The target is an RNA-binding S4 domain-containing protein from Raineyella.

Target sequence, possibly a single domain: MQSTSGPRTPGQDPQDTPPGAADDPISSAADEQTIKLGQFLKWANLAESGAEARELVQGGYVRVDGEVETRRGRHLHVGQQVTLAYPGEDEITVVVEDL

Starting nanobody, numbered sequentially rather than by an antibody scheme: EVQLVESGGGLVQAGDSLRLSCTASGRTLSDYQVAWFRQAPGKEREFVSVINWSSGRTDYADSVRGRFSISADSAKNTVYLQMNSLKPEDTAVYYCAVVNGGFRLVTVPDRLFKHWGQGTQVTVSS

Here is the predicted structure of the unmutated complex.
């Protein structure tokens, strides 16, 4: 898990893709800044701790672009929606910006 | 730890303007989103306006859009809410609050905000 906390450094795969076109093909298109889902939940006050972020994500209470995500290491990109739908509480939806 | 102080409230007549200030100490506001909420007697606290400091993006509740304007002054570590064309239904205690930047609030629940000012009263008489 390689992200820093908070929206900071561009998610830096280096420009230099190794020989062999498939070495990291998604990273050549993803020279965009990213943040991992668990880190984002803490940053946005949707979770108070890493343990809570894990529980919320693995418990199925978090959606990314409308779909349940259970991997707290999921990379998020600018423009994606994150929804917290914890039972007994109103849903909270935020959009990733300014990574 | 950030500390917020609101000021500028008062008693005014319908149609008047007021400018509220939210000044922060302890930290600079540049990494935050700053929101105004208000609470009328007997009602739940409701979102009024927000500014994302780094992008300059603003948003407003529909009930105030076109009448209220939010702005920031980095030199004074202060966010302003300019309230024009005030109506009796704008009567409330107004609070400022902060949350980290880096995201946009589609829903603006007050429970997402951990740091709040003490509030300033605005009373609009007819």

None of these binders has been made or assayed, so every structure and binding effect is a prediction.

## Round 1: Arg104 and Arg111

After p.Arg104Leu and p.Arg111Gln in CDR3, the binder is predicted to hold the target far more loosely than the starting design does. Leu104 keeps its backbone hydrogen bond to target Val95 but cannot form the salt bridge to target Glu97. Gln111 trades a salt bridge with target Glu89 for a hydrogen bond and releases the backbone of target Asp90. Lost charge pairing may explain the decline.

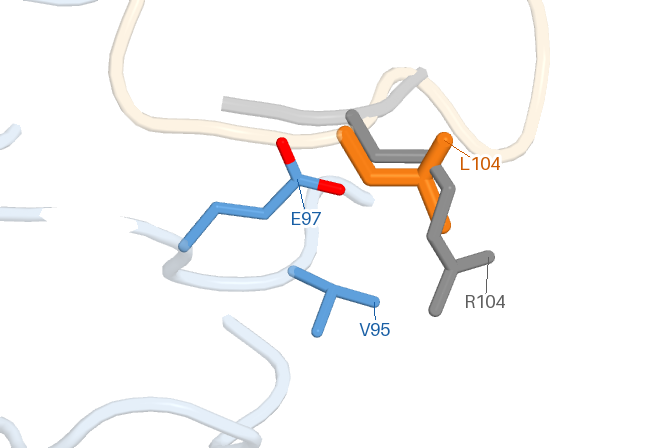
The p.Arg104Leu edit beside target Val95 and Glu97, with the old side chain gray, the new one orange and target residues blue. In every panel, a dashed line is a polar contact in that particular model; the text goes by what most predictions agree on, which may be fewer bonds.

## Round 2: Arg57 and Phe103

Think of p.Arg57Lys in CDR2 with p.Phe103Leu in CDR3 as a large downgrade to predicted binding. Lys57, though still positive, drops the salt bridge to target Glu97. Leu103 meets the same hydrophobic patch as phenylalanine, formed by target Phe40, Trp43, Ala44 and Val94, but perhaps fills it less well.

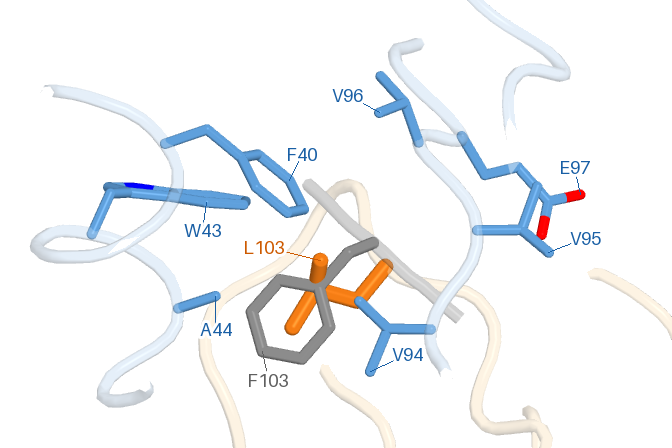
The p.Phe103Leu edit among target Phe40, Trp43, Ala44 and Val94.

## Round 3: Arg104 and Val106

The binder bearing p.Arg104Trp and p.Val106Leu is expected to stick about as well as the starting design, which is retained. Trp104 rests against target Glu97 without a salt bridge, while Leu106 extends its contact from target Thr93 to Val95. Both keep their backbone hydrogen bonds to this target strand, suggesting that the charge at 104 is replaceable.

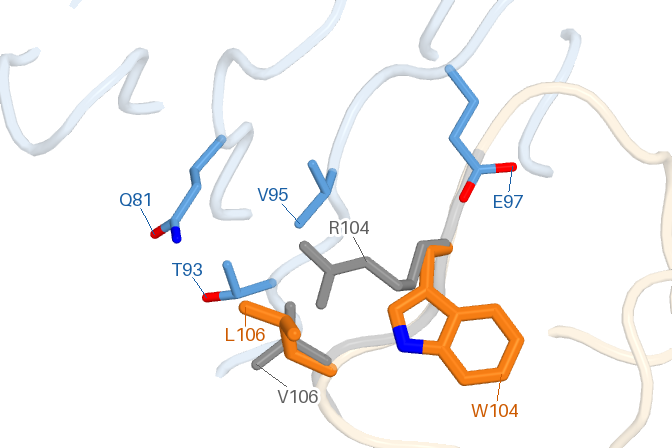
The p.Arg104Trp and p.Val106Leu edits along target Thr93, Val95 and Glu97.

## Round 4: Pro109 and Leu112

After p.Pro109Trp and p.Leu112Trp, the modelled hold is much weaker. Both original CDR3 residues lie against target Ile92, and Leu112 also meets target Asn45 and Leu46. The tryptophans may be too bulky here, but the variant cannot be placed reliably.

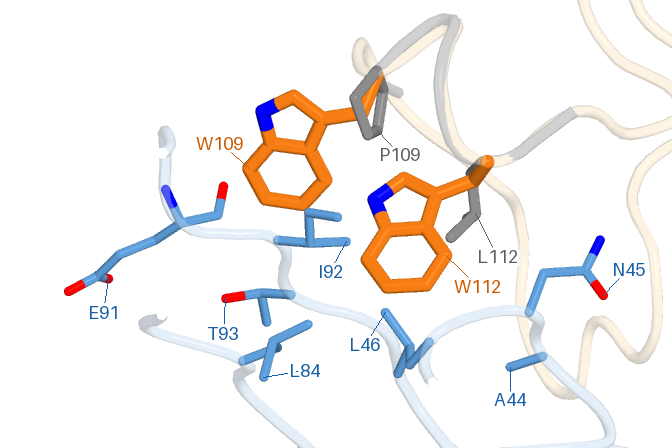
The p.Pro109Trp and p.Leu112Trp edits near target Leu46 and Ile92, overlaid on the earlier pose.

## Round 5: Phe103 and Thr107

Together, p.Phe103Asn and p.Thr107Ser amount to a severe predicted downgrade. No dependable binding geometry emerges. Polar asparagine plausibly suits the hydrophobic patch poorly, although the change to Thr107, which hydrogen-bonds to target Thr93, could contribute.

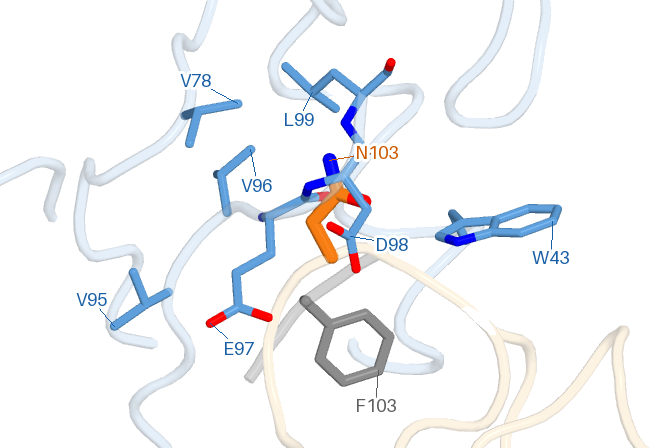
The p.Phe103Asn edit with target Trp43 and Val96, superposed on the earlier pose.

## Round 6: Arg57 and Phe103

With p.Arg57Gln and p.Phe103Trp, the binder is predicted to stick far worse than the starting design. Neutral Gln57 only grazes target Glu97, and Trp103, despite its larger ring, loses contact with target Trp43. As in round 2, the two positions cannot be judged separately.

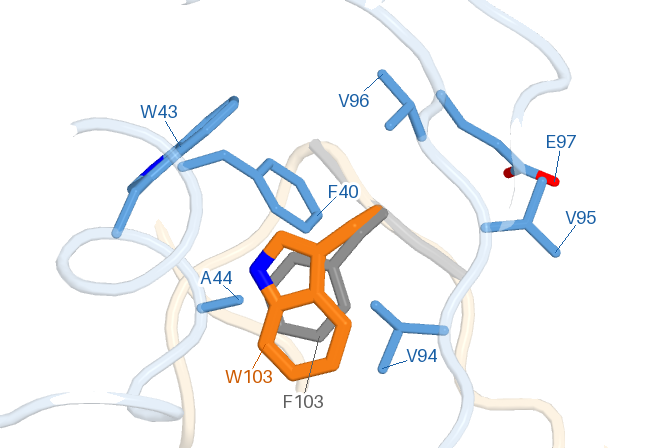
The p.Phe103Trp edit among target Phe40, Trp43, Ala44 and Val94.

## Round 7: Asn100 and Arg104

After p.Asn100Thr and p.Arg104Asn, the computed grip is far looser. Asn100 in CDR3 originally leans on target Trp43 and hydrogen-bonds to its backbone, while Arg104 spans target Val95 and Glu97. The replacements may lack the reach, though their placement is uncertain.

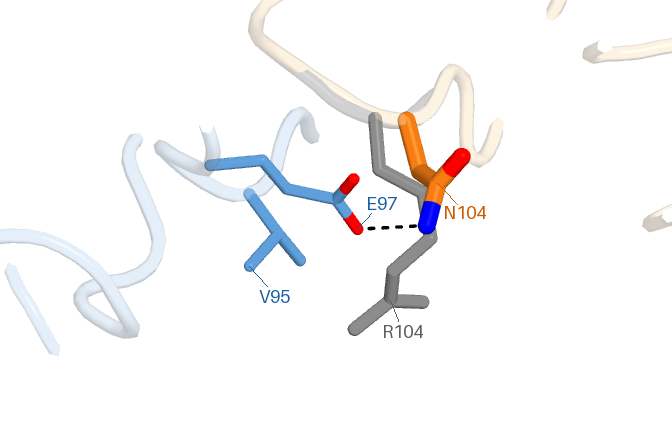
The p.Arg104Asn edit near target Val95 and Glu97.

## Round 8: Gly102 and Arg104

Think of p.Gly102Tyr with p.Arg104Trp as a major setback for predicted binding. Tyr102 keeps the backbone bond to target Glu97 and gains contact with target Trp43, but binder Asn100 stops resting against that residue. Trp104 again lacks the salt bridge; since it is tolerated in round 3, crowding by tyrosine seems the likelier cause.

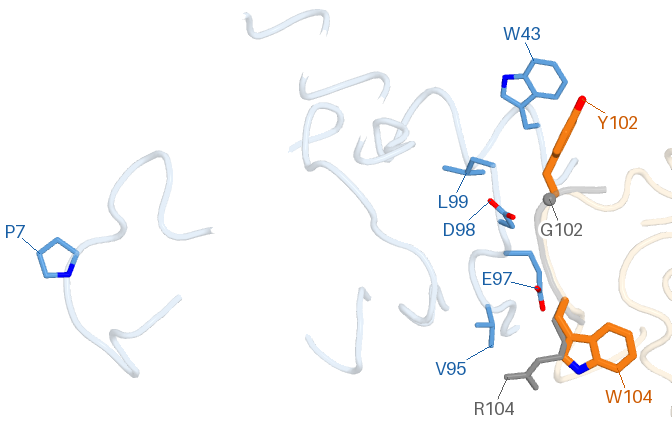
The p.Gly102Tyr and p.Arg104Trp edits near target Trp43, Val95 and Glu97.

## Round 9: Ser54 and Asn100

The binder bearing p.Ser54Ala and p.Asn100Gly is expected to stick much less well. In CDR2, Ala54 gives up only a marginal contact with target Asp98. Gly100 loses both the hydrogen bond and the close fit to target Trp43, probably the greater cost.

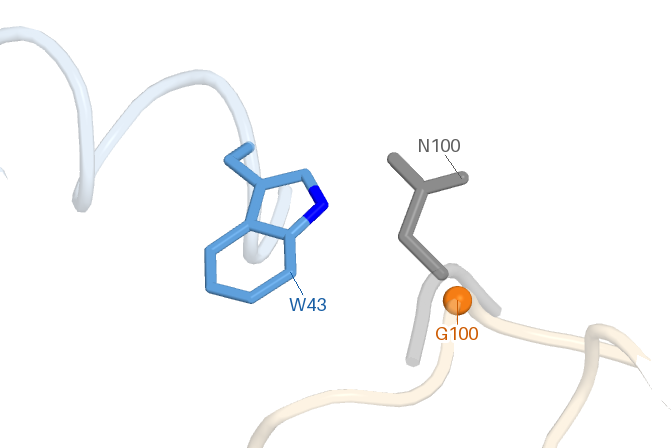
The p.Asn100Gly edit beside target Trp43.

## Round 10: Asn52 and Val99

After p.Asn52Arg and p.Val99Ile, the binder is predicted to hold on more tightly, and both edits carry forward. In CDR2, Asn52 only brushes target Glu97 and Asp98, whereas the longer, positive Arg52 forms a salt bridge with Glu97. In CDR3, Ile99 firms up a faint contact with target Asn45. These gains apparently outweigh the loss of binder Thr107's hydrogen bonds to target Thr93.

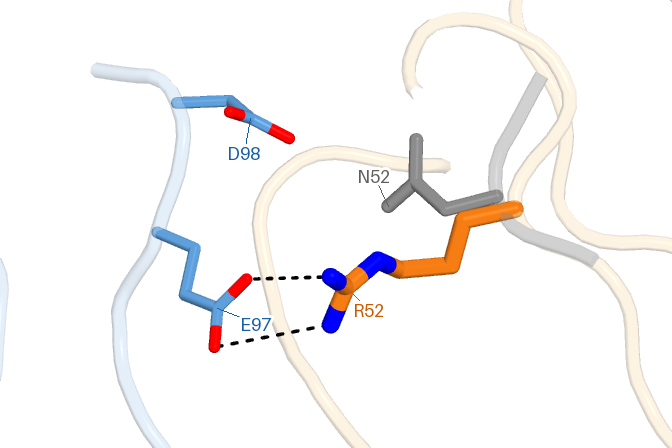
The p.Asn52Arg edit beside target Glu97 and Asp98.

## Round 11: Ser54 and Leu105

The pair p.Ser54Arg and p.Leu105Ile is an upgrade to modelled binding and yields the best design so far. Arg54 finds no stable partner, but Ile105 in CDR3 settles against target Val94, which leucine scarcely reaches. Its β-branched shape may suit the pairing of strands. Binder Arg104 meanwhile loses its salt bridge to target Glu97.

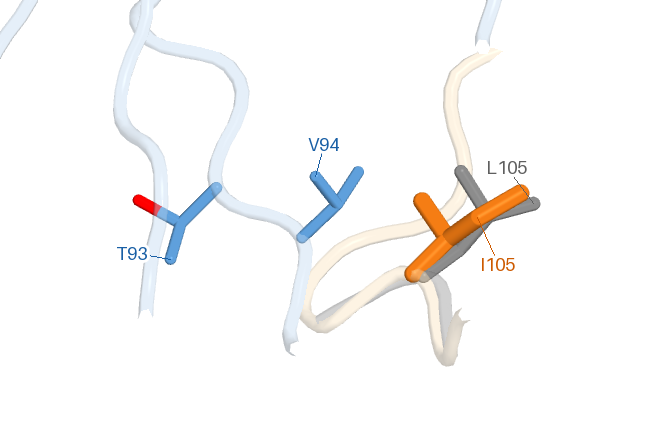
The p.Leu105Ile edit beside target Thr93 and Val94.

## Round 12: Arg54 and Pro109

With p.Arg54Ser and p.Pro109Ala, the binder is predicted to stick far worse than the best design so far. Ser54 skims target Asp98, and Ala109 still meets target Ile92. However, binder Ile105 leaves target Val94 and binder Arg111 releases target Asp90, even as Arg104 regains its salt bridge. Proline's rigid ring may help shape CDR3.

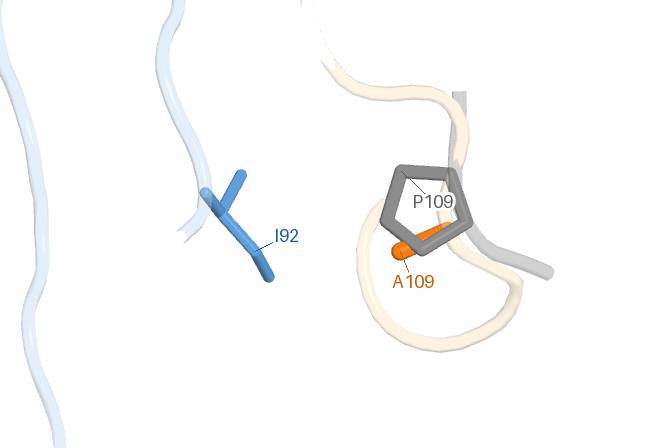
The p.Pro109Ala edit beside target Ile92.

## Round 13: Arg111 and Leu112

After p.Arg111Ile and p.Leu112Arg, the expected hold is much looser. Ile111 abandons target Glu89, Asp90 and Ile92. Arg112 retains target Ile92 and the backbone bond to target Asn45, but no longer nestles against Asn45 or Leu46. The original arrangement, a positive charge by the acids and leucine by the hydrophobic residues, appears better matched.

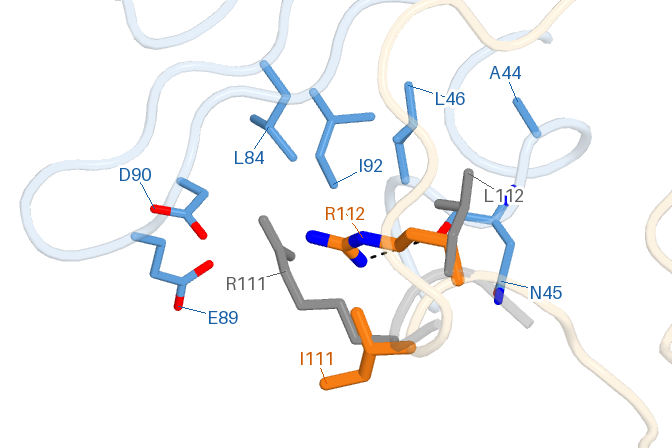
The p.Arg111Ile and p.Leu112Arg edits near target Leu46, Glu89 and Ile92.

## Round 14: Tyr32 and Pro109

Think of p.Tyr32Phe in CDR1 with p.Pro109Ala as a downgrade to predicted binding. Neither aromatic residue at 32 engages the target steadily, and Ala109 now hardly reaches target Ile92. The losses of round 12 recur, strengthening the case for proline.

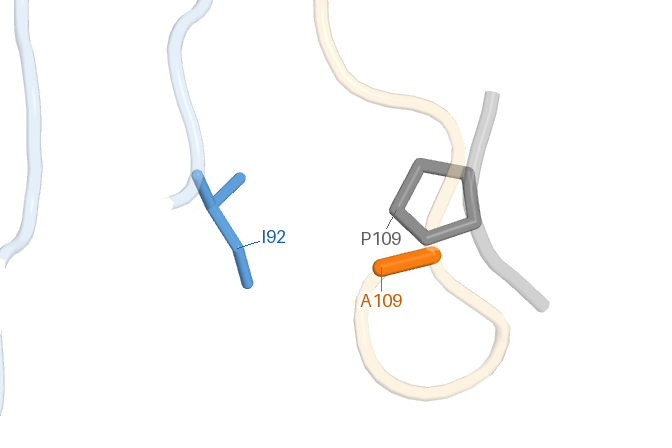
The p.Pro109Ala edit near target Ile92, with the old binder laid onto the new pose.

## Round 15: Trp53 and Arg54

The binder bearing p.Trp53Val and p.Arg54Ser is predicted to stick better than the best design so far and replaces it. Neither position makes lasting contact before or after, so the effect is presumably indirect. Nearby, binder Arg52 gains a hydrogen bond to the backbone of target Asp98, and binder Arg57 closes against target Glu97. Ser54's presence here further implicates Ala109 in round 12.

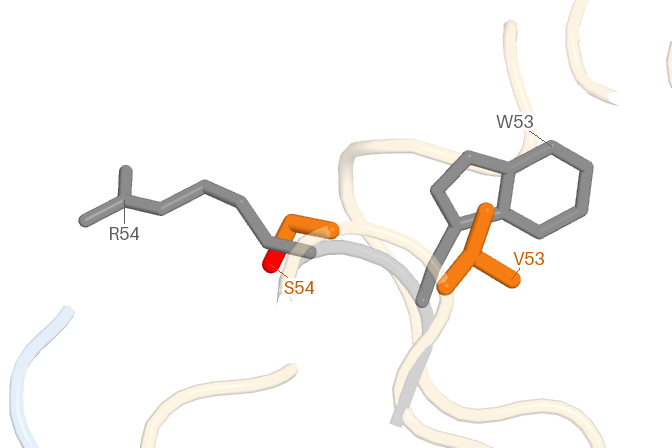
The p.Trp53Val and p.Arg54Ser edits, with no target residue close enough to draw.

## Round 16: Gly102 and Arg104

After p.Gly102Phe and p.Arg104Asn, the computed hold is far weaker than that of the best design so far. The original residues pair through their backbones with target Glu97 and Val95, respectively, while the variant has no trustworthy placement. A ring at 102 may again cause crowding, though Asn104 also accompanies the decline in round 7.

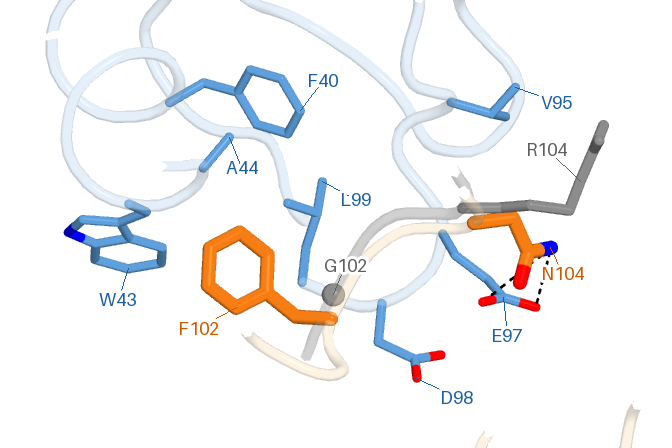
The p.Gly102Phe and p.Arg104Asn edits near target Trp43, Val95 and Glu97.

## Round 17: Phe103 and Leu112

Together, p.Phe103Ile and p.Leu112Pro are a large predicted downgrade. The binding geometry is unresolved, but isoleucine lacks the flat ring that meets target Phe40 and Trp43, and proline has no amide hydrogen, which could disrupt the backbone bond to target Asn45.

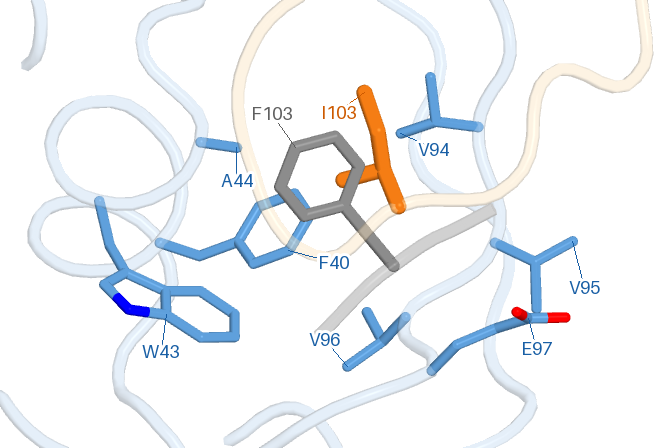
The p.Phe103Ile edit among target Phe40, Trp43, Ala44 and Val94.

## What the predictions favor

The best design overall comes from round 15 and carries p.Asn52Arg, p.Trp53Val, p.Val99Ile and p.Leu105Ile. Its interface is confidently modelled, and its predicted binding far exceeds that of the starting design.

Final sequence: EVQLVESGGGLVQAGDSLRLSCTASGRTLSDYQVAWFRQAPGKEREFVSVIRVSSGRTDYADSVRGRFSISADSAKNTVYLQMNSLKPEDTAVYYCAVINGGFRIVTVPDRLFKHWGQGTQVTVSS

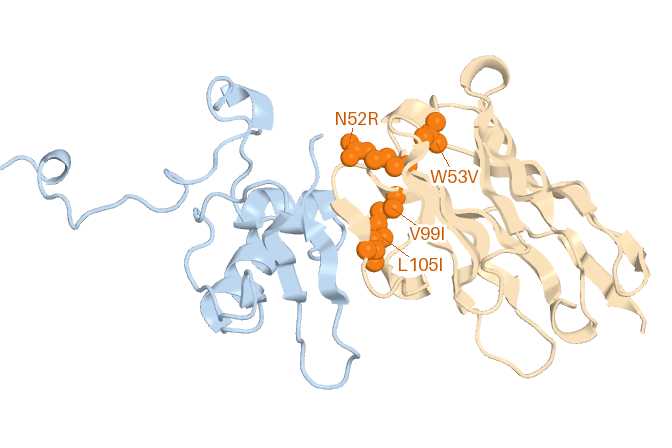
The final complex, with the target pale blue, the binder pale orange and side chains differing from the start as orange spheres.

The predictions favor a CDR3 whose backbone pairs with target Thr93, Val95 and Glu97 through binder positions 106, 104 and 102. Around this pairing, they favor Phe103 in the hydrophobic patch, Asn100 against target Trp43, Ile99 by target Asn45, Ile105 on target Val94, and Pro109 and Leu112 against target Ile92. Positive side chains suit the target's acids: Arg52 and Arg57 at Glu97, Arg111 at Glu89, and Lys114 at Glu48. The salt bridge from Arg104 appears dispensable.

Because every edit comes paired, individual preferences remain inferences. They argue against aromatic rings at binder position 102, asparagine at 104, and replacing Arg57, Asn100, Phe103, Pro109, Arg111 or Leu112.